# Fitting a nanobody to a HicB-like antitoxin

This site asks a binder to cover hydrophobic side chains while accommodating the acidic and basic residues beside them, which are costly to bury without partners. It spans helix, strand and loop segments of a HicB-like antitoxin domain-containing protein from Paenibacillaceae.

Target: MKKEYCFPAVLDFTGRHIAITFPDLDEALSQADSVEQALQRASDVLRLTLESRMDDNEPIPTPTPLQLIELAAGQRTILVTCSLNEKIKYDKKTLTLPHDLNVAAEAAGINFSQILQRALREELEQQ

Starting nanobody: EVQLVESGGGLVKPGGSLRLSCAASGFEFSDYVMAWFRQAPGKEREFVSAILDDGIASYVDSVKGRFTISRDNAKNSLYLQMNSLRAEDTAVYYCAAGDFDSEKSNFYDYWGQGTLVTVSS

Structure prediction before any mutation:
């Protein structure tokens, strides 16, 4: 399942390259030779930064509202989005069930894992 | 061939200072974002600081005000001035370089072998 993220970036046009920084993500920096390249690289560095933080179980901050970002001369903000796959952790459980039920379920082609997950979710909602 | 060689690590007392250097070769230095990372024993490698070609820099909160990153593009060199060192700064420090190509799954393409910084009484 994909989840969308949206963070502000600051583009700085005062230097030889267009500098790309993210006020909320200290490690997310890049540079570019054109606005078109800057947009692409901003998207890429955001995705890579968020993926790395998720892999390392590091916090993902709430994005700073655009109106609160202070800009110097030669700077502009843009909003950058990316989509990331949600990580699902799967565990193995060894279970027992009556022999006749097992034989009937196998003959019917029942997916034991899907049935178990659905039943557990329903039970948890009734709590 | 690309090489990043760190130097300047050592043993220092809390409150002391060290200056790390990274000599780079084998790529166009001005095209790369340069960074320092560190890895303490038993922990994952963590971001310390990065600097763009034009000198715009970012720092992890725990080192802001104490560490200063700089680069000298004429000498293909990256530096980290570390002041007010604490025991928590003990780690192997790595120099890294990246151009953030959209086809890559990693932030940084090139890494040095690291230099050890030990902050101890």

All structures and binding outcomes here are computed and would need testing by experiment. Each variant is compared with the working design, the best so far. Numbering is sequential along each chain, rather than by an antibody scheme.

## 1. D54T

Q: Would D54T be preferred over the starting design for engaging the target?

A: No, the starting design is predicted to bind better. In CDR2, D54 brushes target G15, H17 and A19, while threonine reaches only G15. Aspartate may suit this loop's backbone better.

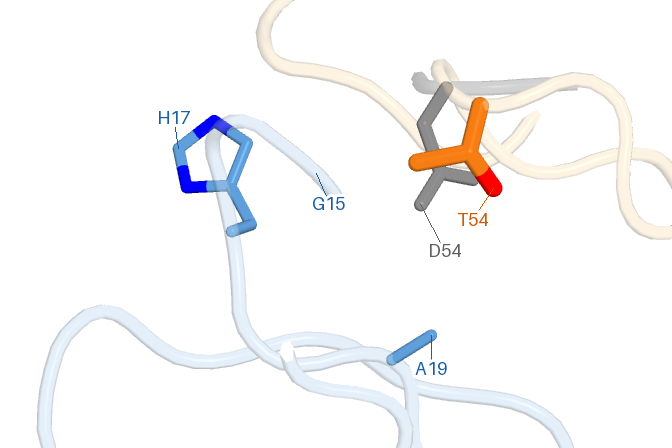
D54T beside target G15, H17 and A19, with the old side chain gray, the new one orange and target residues blue. Only one of the repeated predictions is pictured each time, with dashes for its possible hydrogen bonds; only those that persist from model to model count as bonds in the text.

## 2. E103R

Q: How does E103R alter the way the binder recognises the target?

A: Predicted recognition improves, and E103R joins the working design. The CDR3 glutamate has no lasting contact, whereas arginine lightly meets target D44. Replacing a negative charge with a positive one near this acid plausibly helps.

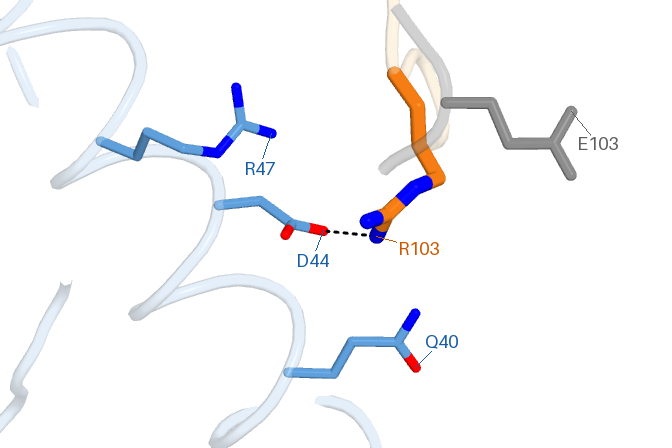
E103R with target Q40, D44 and R47.

## 3. R103D

Q: Is binding lost with R103D?

A: Yes, predicted binding declines. Aspartate gives up the light contact with target D44, consistent with a short, acidic side chain being a poor partner for another acid.

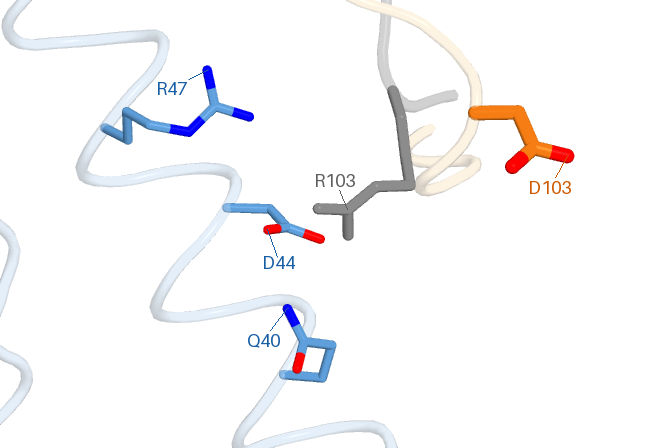
R103D with target Q40, D44 and R47.

## 4. R103N

Q: Would R103N be preferred over the working design?

A: No, the working design is expected to bind better. Neutral asparagine also finds no stable partner. Removing negative charge therefore seems insufficient: arginine's reach, its positive charge or both may matter.

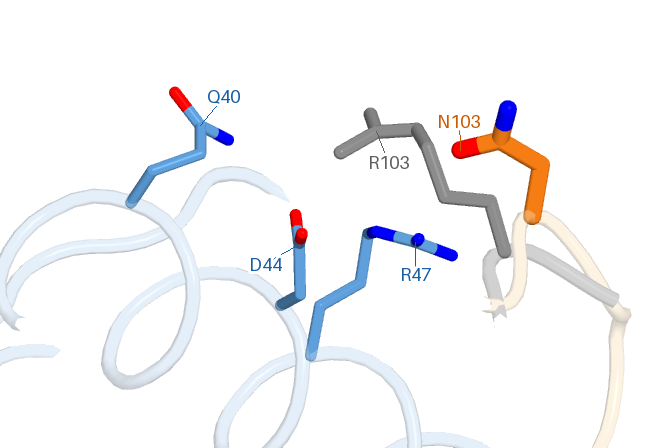
R103N with target Q40, D44 and R47.

## 5. F107K

Q: How does F107K affect recognition?

A: Modelled recognition worsens. F107 in CDR3 rests against V45 and L48 of the target helix, and lysine keeps only L48. The binder shifts, bringing its F100 against target R41. A charged tip probably suits this hydrophobic patch poorly.

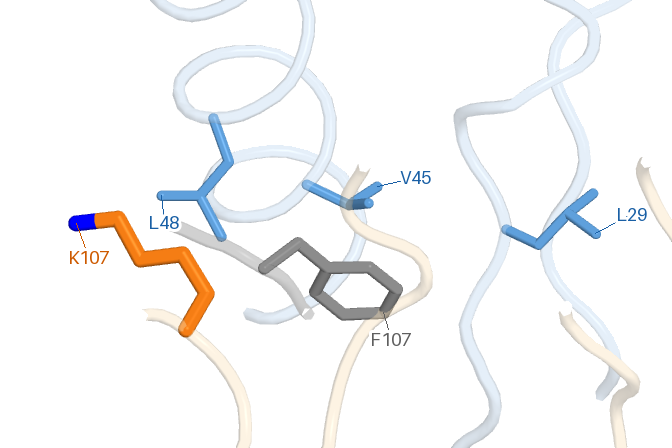
F107K with target L29, V45 and L48.

## 6. D101R

Q: Is binding lost with D101R?

A: Yes, predicted binding falls sharply. D101 in CDR3 forms a salt bridge with target R41, so arginine could introduce both repulsion and crowding. This remains an inference, because the variant cannot be placed reliably on the target.

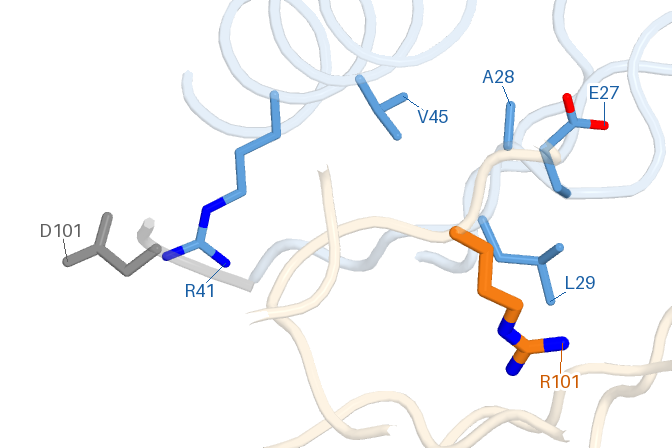
D101R laid onto the earlier design's pose, with target E27, A28, L29, R41 and V45.

## 7. F100M

Q: Would F100M be favored for engaging the target?

A: No, the working design is predicted to bind far better. Its CDR3 residue F100 lies against target S30 and Q31 and makes a backbone hydrogen bond to R41. Methionine leaves the binding arrangement uncertain, perhaps because a flexible chain supports this contact less firmly.

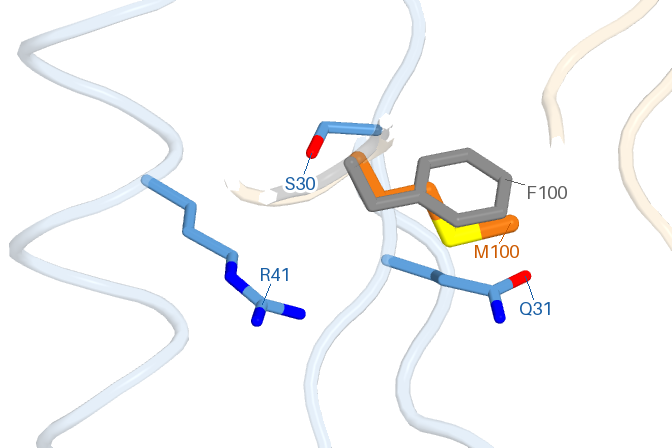
F100M laid onto the earlier design's pose, with target S30, Q31 and R41.

## 8. D53W

Q: How does D53W change recognition?

A: Predicted recognition becomes much worse. D53 in CDR2 only grazes target R16, H17 and Q31 here, while tryptophan presses against them and makes a backbone hydrogen bond to Q31. These closer contacts do not explain the result, though losing negative charge near target R16 may contribute.

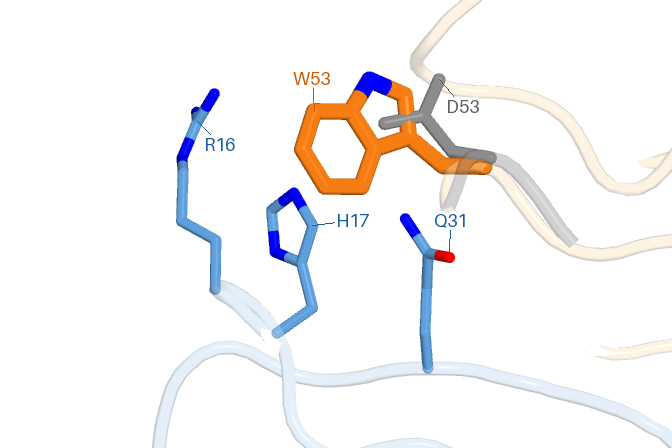
D53W with target R16, H17 and Q31.

## 9. F107P

Q: Is binding lost with F107P?

A: No, predicted binding improves, and F107P is carried forward. Packing moves from target V45 and L48 to L48 and S52. Proline keeps a nonpolar surface against the helix, and its constrained backbone may steady CDR3.

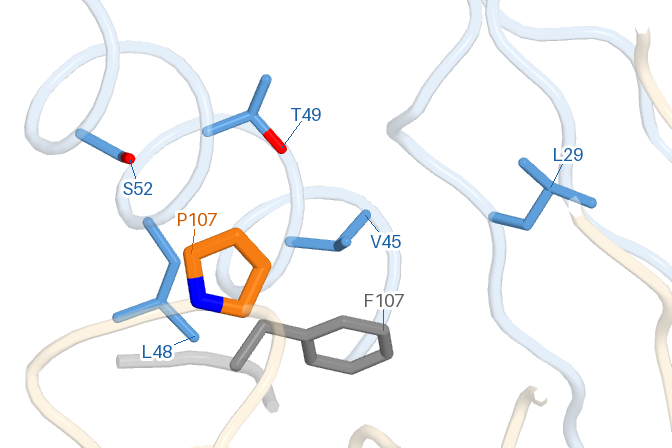
F107P with target L29, V45, L48, T49 and S52.

## 10. L52F

Q: Would L52F be preferred over the working design?

A: No, it is expected to bind far worse. L52 in CDR2 nestles against target strand residues A19, L29 and S30. With phenylalanine no dependable placement emerges, suggesting that the larger, rigid ring does not fit.

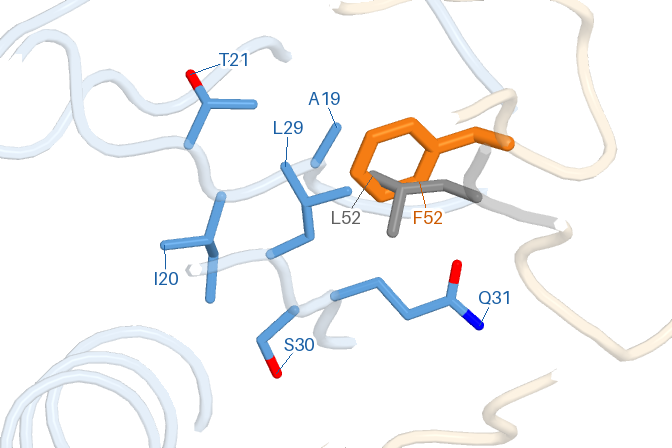
L52F with target A19, I20, T21, L29, S30 and Q31.

## 11. Y59N

Q: How does Y59N alter recognition?

A: Computed recognition worsens greatly. Both CDR2 residues skim target D26, but contacts change elsewhere. Binder Y108 loses its hydrogen bond to the target E27 backbone, and binder F100 trades target Q31 for V45. Binder S30 and D53 gain contacts with target R16 and H17, respectively. Tyrosine may support the interface indirectly.

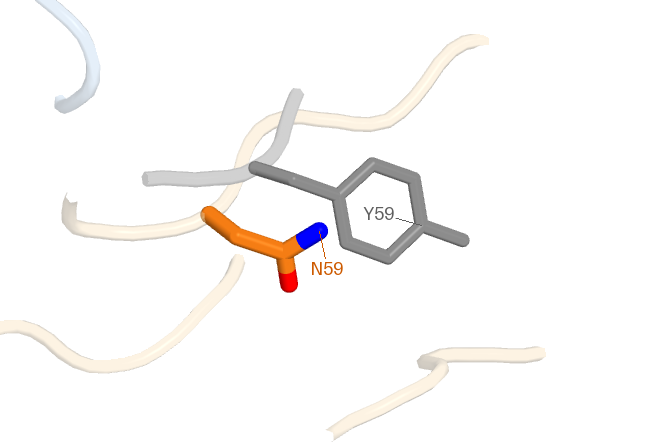
Y59N, with no target residue close enough to draw.

## 12. N106F

Q: Is binding lost with N106F?

A: No, predicted binding is about the same, and the working design keeps N106. This CDR3 asparagine brushes target L48 and S52, and phenylalanine brushes only L48. The added hydrophobic surface apparently goes largely unused.

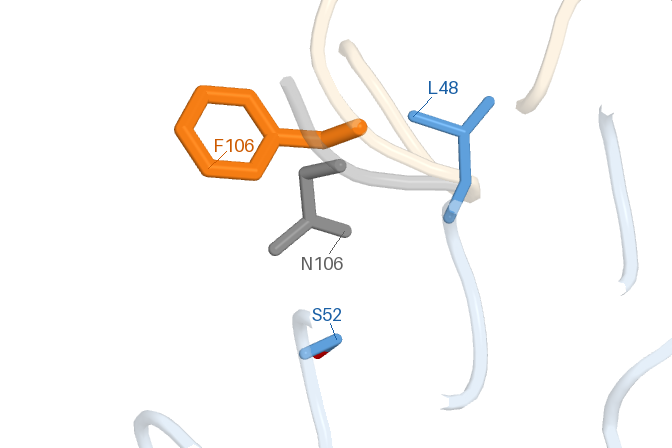
N106F with target L48 and S52.

## 13. D109R

Q: Would D109R be favored over the working design?

A: No, the working design has better predicted binding. Neither residue maintains a target contact at this CDR3 position, so the contacts offer no explanation.

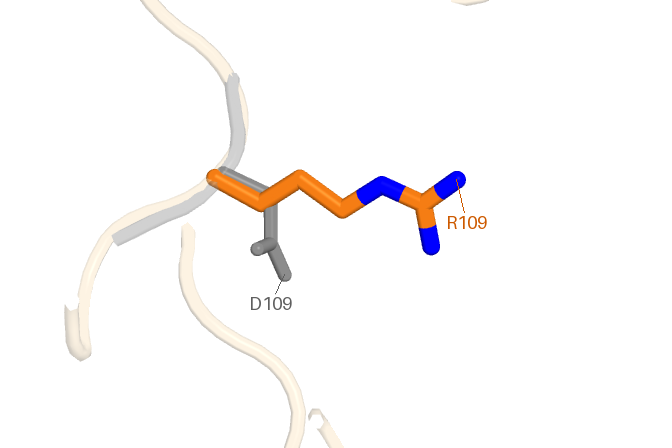
D109R, with no target residue close enough to draw.

## 14. D101A

Q: How does D101A affect recognition?

A: Modelled recognition improves, and D101A enters the working design. The salt bridge to target R41 dwindles to a light touch, and binder F100 loses its backbone hydrogen bond to that residue. Meanwhile, binder R103 gains packing against target V45. Unlike the bulky arginine tried here, alanine may let CDR3 settle in a way that outweighs the lost bonds.

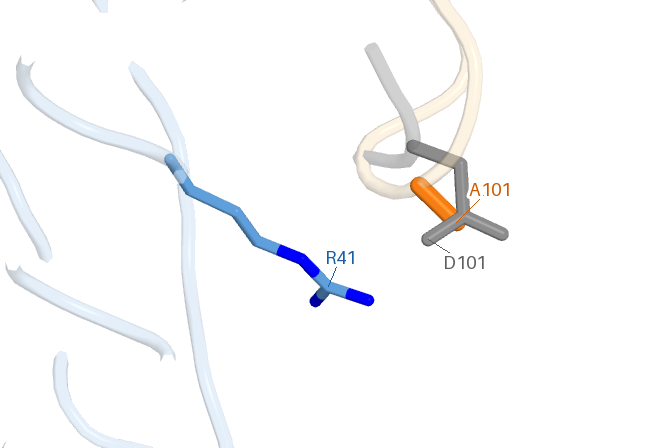
D101A with target R41.

## 15. F100I

Q: Is binding lost with F100I?

A: No, computed binding is roughly preserved, and F100 stays. Packing moves from target S30 and Q31 to Q31 and R41, while binder I56 picks up target A19. Branched isoleucine may provide a firmness that methionine lacks, although the two are tried in different working designs.

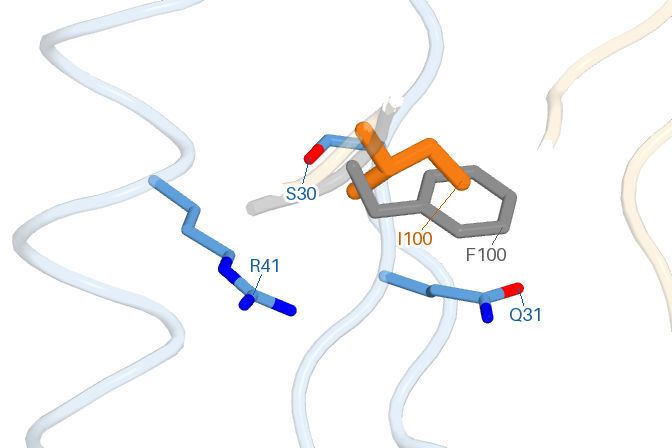
F100I with target S30, Q31 and R41.

## 16. R103Q

Q: Would R103Q be preferred for engaging the target?

A: No, its predicted binding is far worse. By now R103 hydrogen-bonds to target S30 and the L29 backbone, and lies along target V45 and L48. Glutamine holds none of these contacts, and binder D61 comes near the like-charged target D26. Arginine seems to offer both a long packing surface and a hydrogen-donating tip.

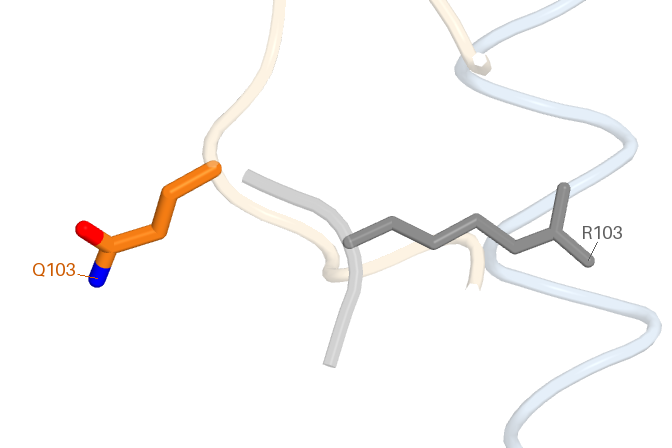
R103Q, with the old binder laid onto the new pose and no target residue close enough to draw.

## 17. Y59I

Q: How does Y59I change recognition?

A: Predicted recognition is essentially unchanged, so Y59 remains. Either residue only grazes target D26. Since isoleucine is tolerated and asparagine is not, hydrophobic bulk may matter more here than the ring itself.

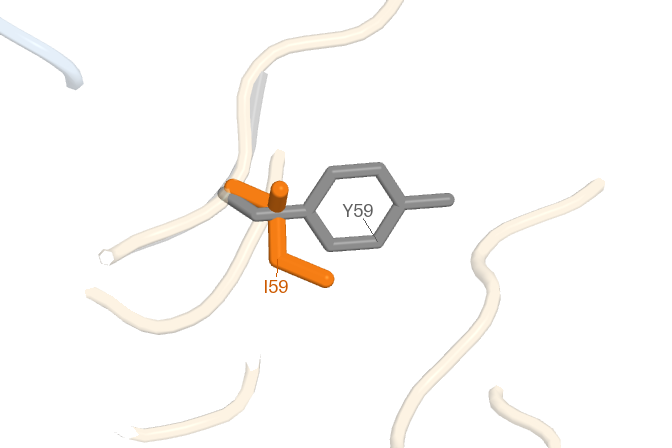
Y59I, with no target residue close enough to draw.

## 18. A57T

Q: Is binding lost with A57T?

A: Yes, predicted binding drops steeply. Neither CDR2 residue keeps a target contact, yet binder R103 loses its hydrogen bonds to target L29 and S30 and its packing against V45. The larger, branched threonine may disturb how the loops meet the target.

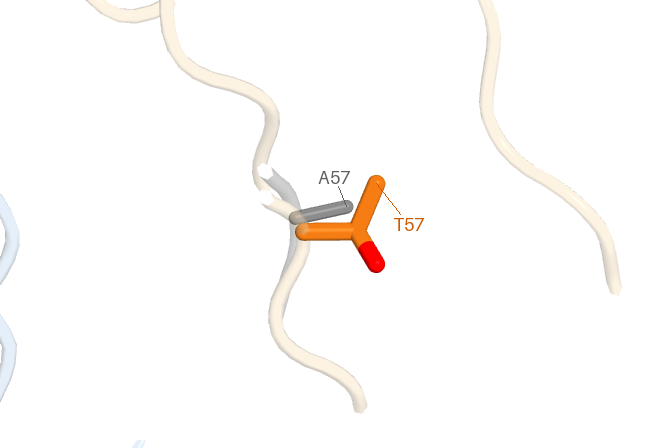
A57T, with no target residue close enough to draw.

## The best design

The best design carries E103R+F107P+D101A and is predicted to bind far better than the start, with a confidently modelled interface.

Final nanobody: EVQLVESGGGLVKPGGSLRLSCAASGFEFSDYVMAWFRQAPGKEREFVSAILDDGIASYVDSVKGRFTISRDNAKNSLYLQMNSLRAEDTAVYYCAAGDFASRKSNPYDYWGQGTLVTVSS

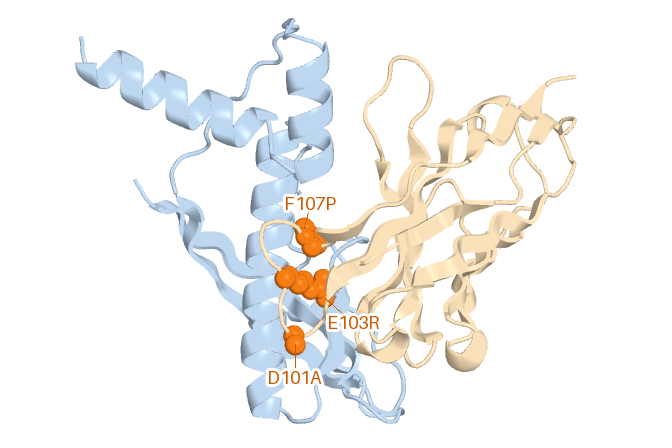
The final complex, with the target pale blue, the binder pale orange and the side chains of E103R+F107P+D101A as orange spheres.

## What this target wants

The predictions favor compact nonpolar side chains against the target strands: binder A50 and L52 cover target L29, and L52 also reaches A19 and S30. Around them, binder F47 rests on target D26 and E27, and binder I56 on target D12. Polar groups complete the edges. Binder S58 and Y108 hydrogen-bond to the backbones of target D26 and E27, respectively, while the binder's acidic D53 and D54 engage the target loop at R16 and H17.

In CDR3, the predictions favor arginine at 103 to span the target's strand and helix, proline at 107 against target L48 and T49, and a small alanine at 101. Phenylalanine or isoleucine serves at binder position 100, as does tyrosine or isoleucine at 59 in CDR2.

They disfavor large rings at binder positions 52 and 53, methionine at 100, shorter polar or acidic residues at 103, and the positive residues tried at 101, 107 and 109. They also count against threonine at 54 or 57 and asparagine at 59, so even positions with little direct contact deserve care.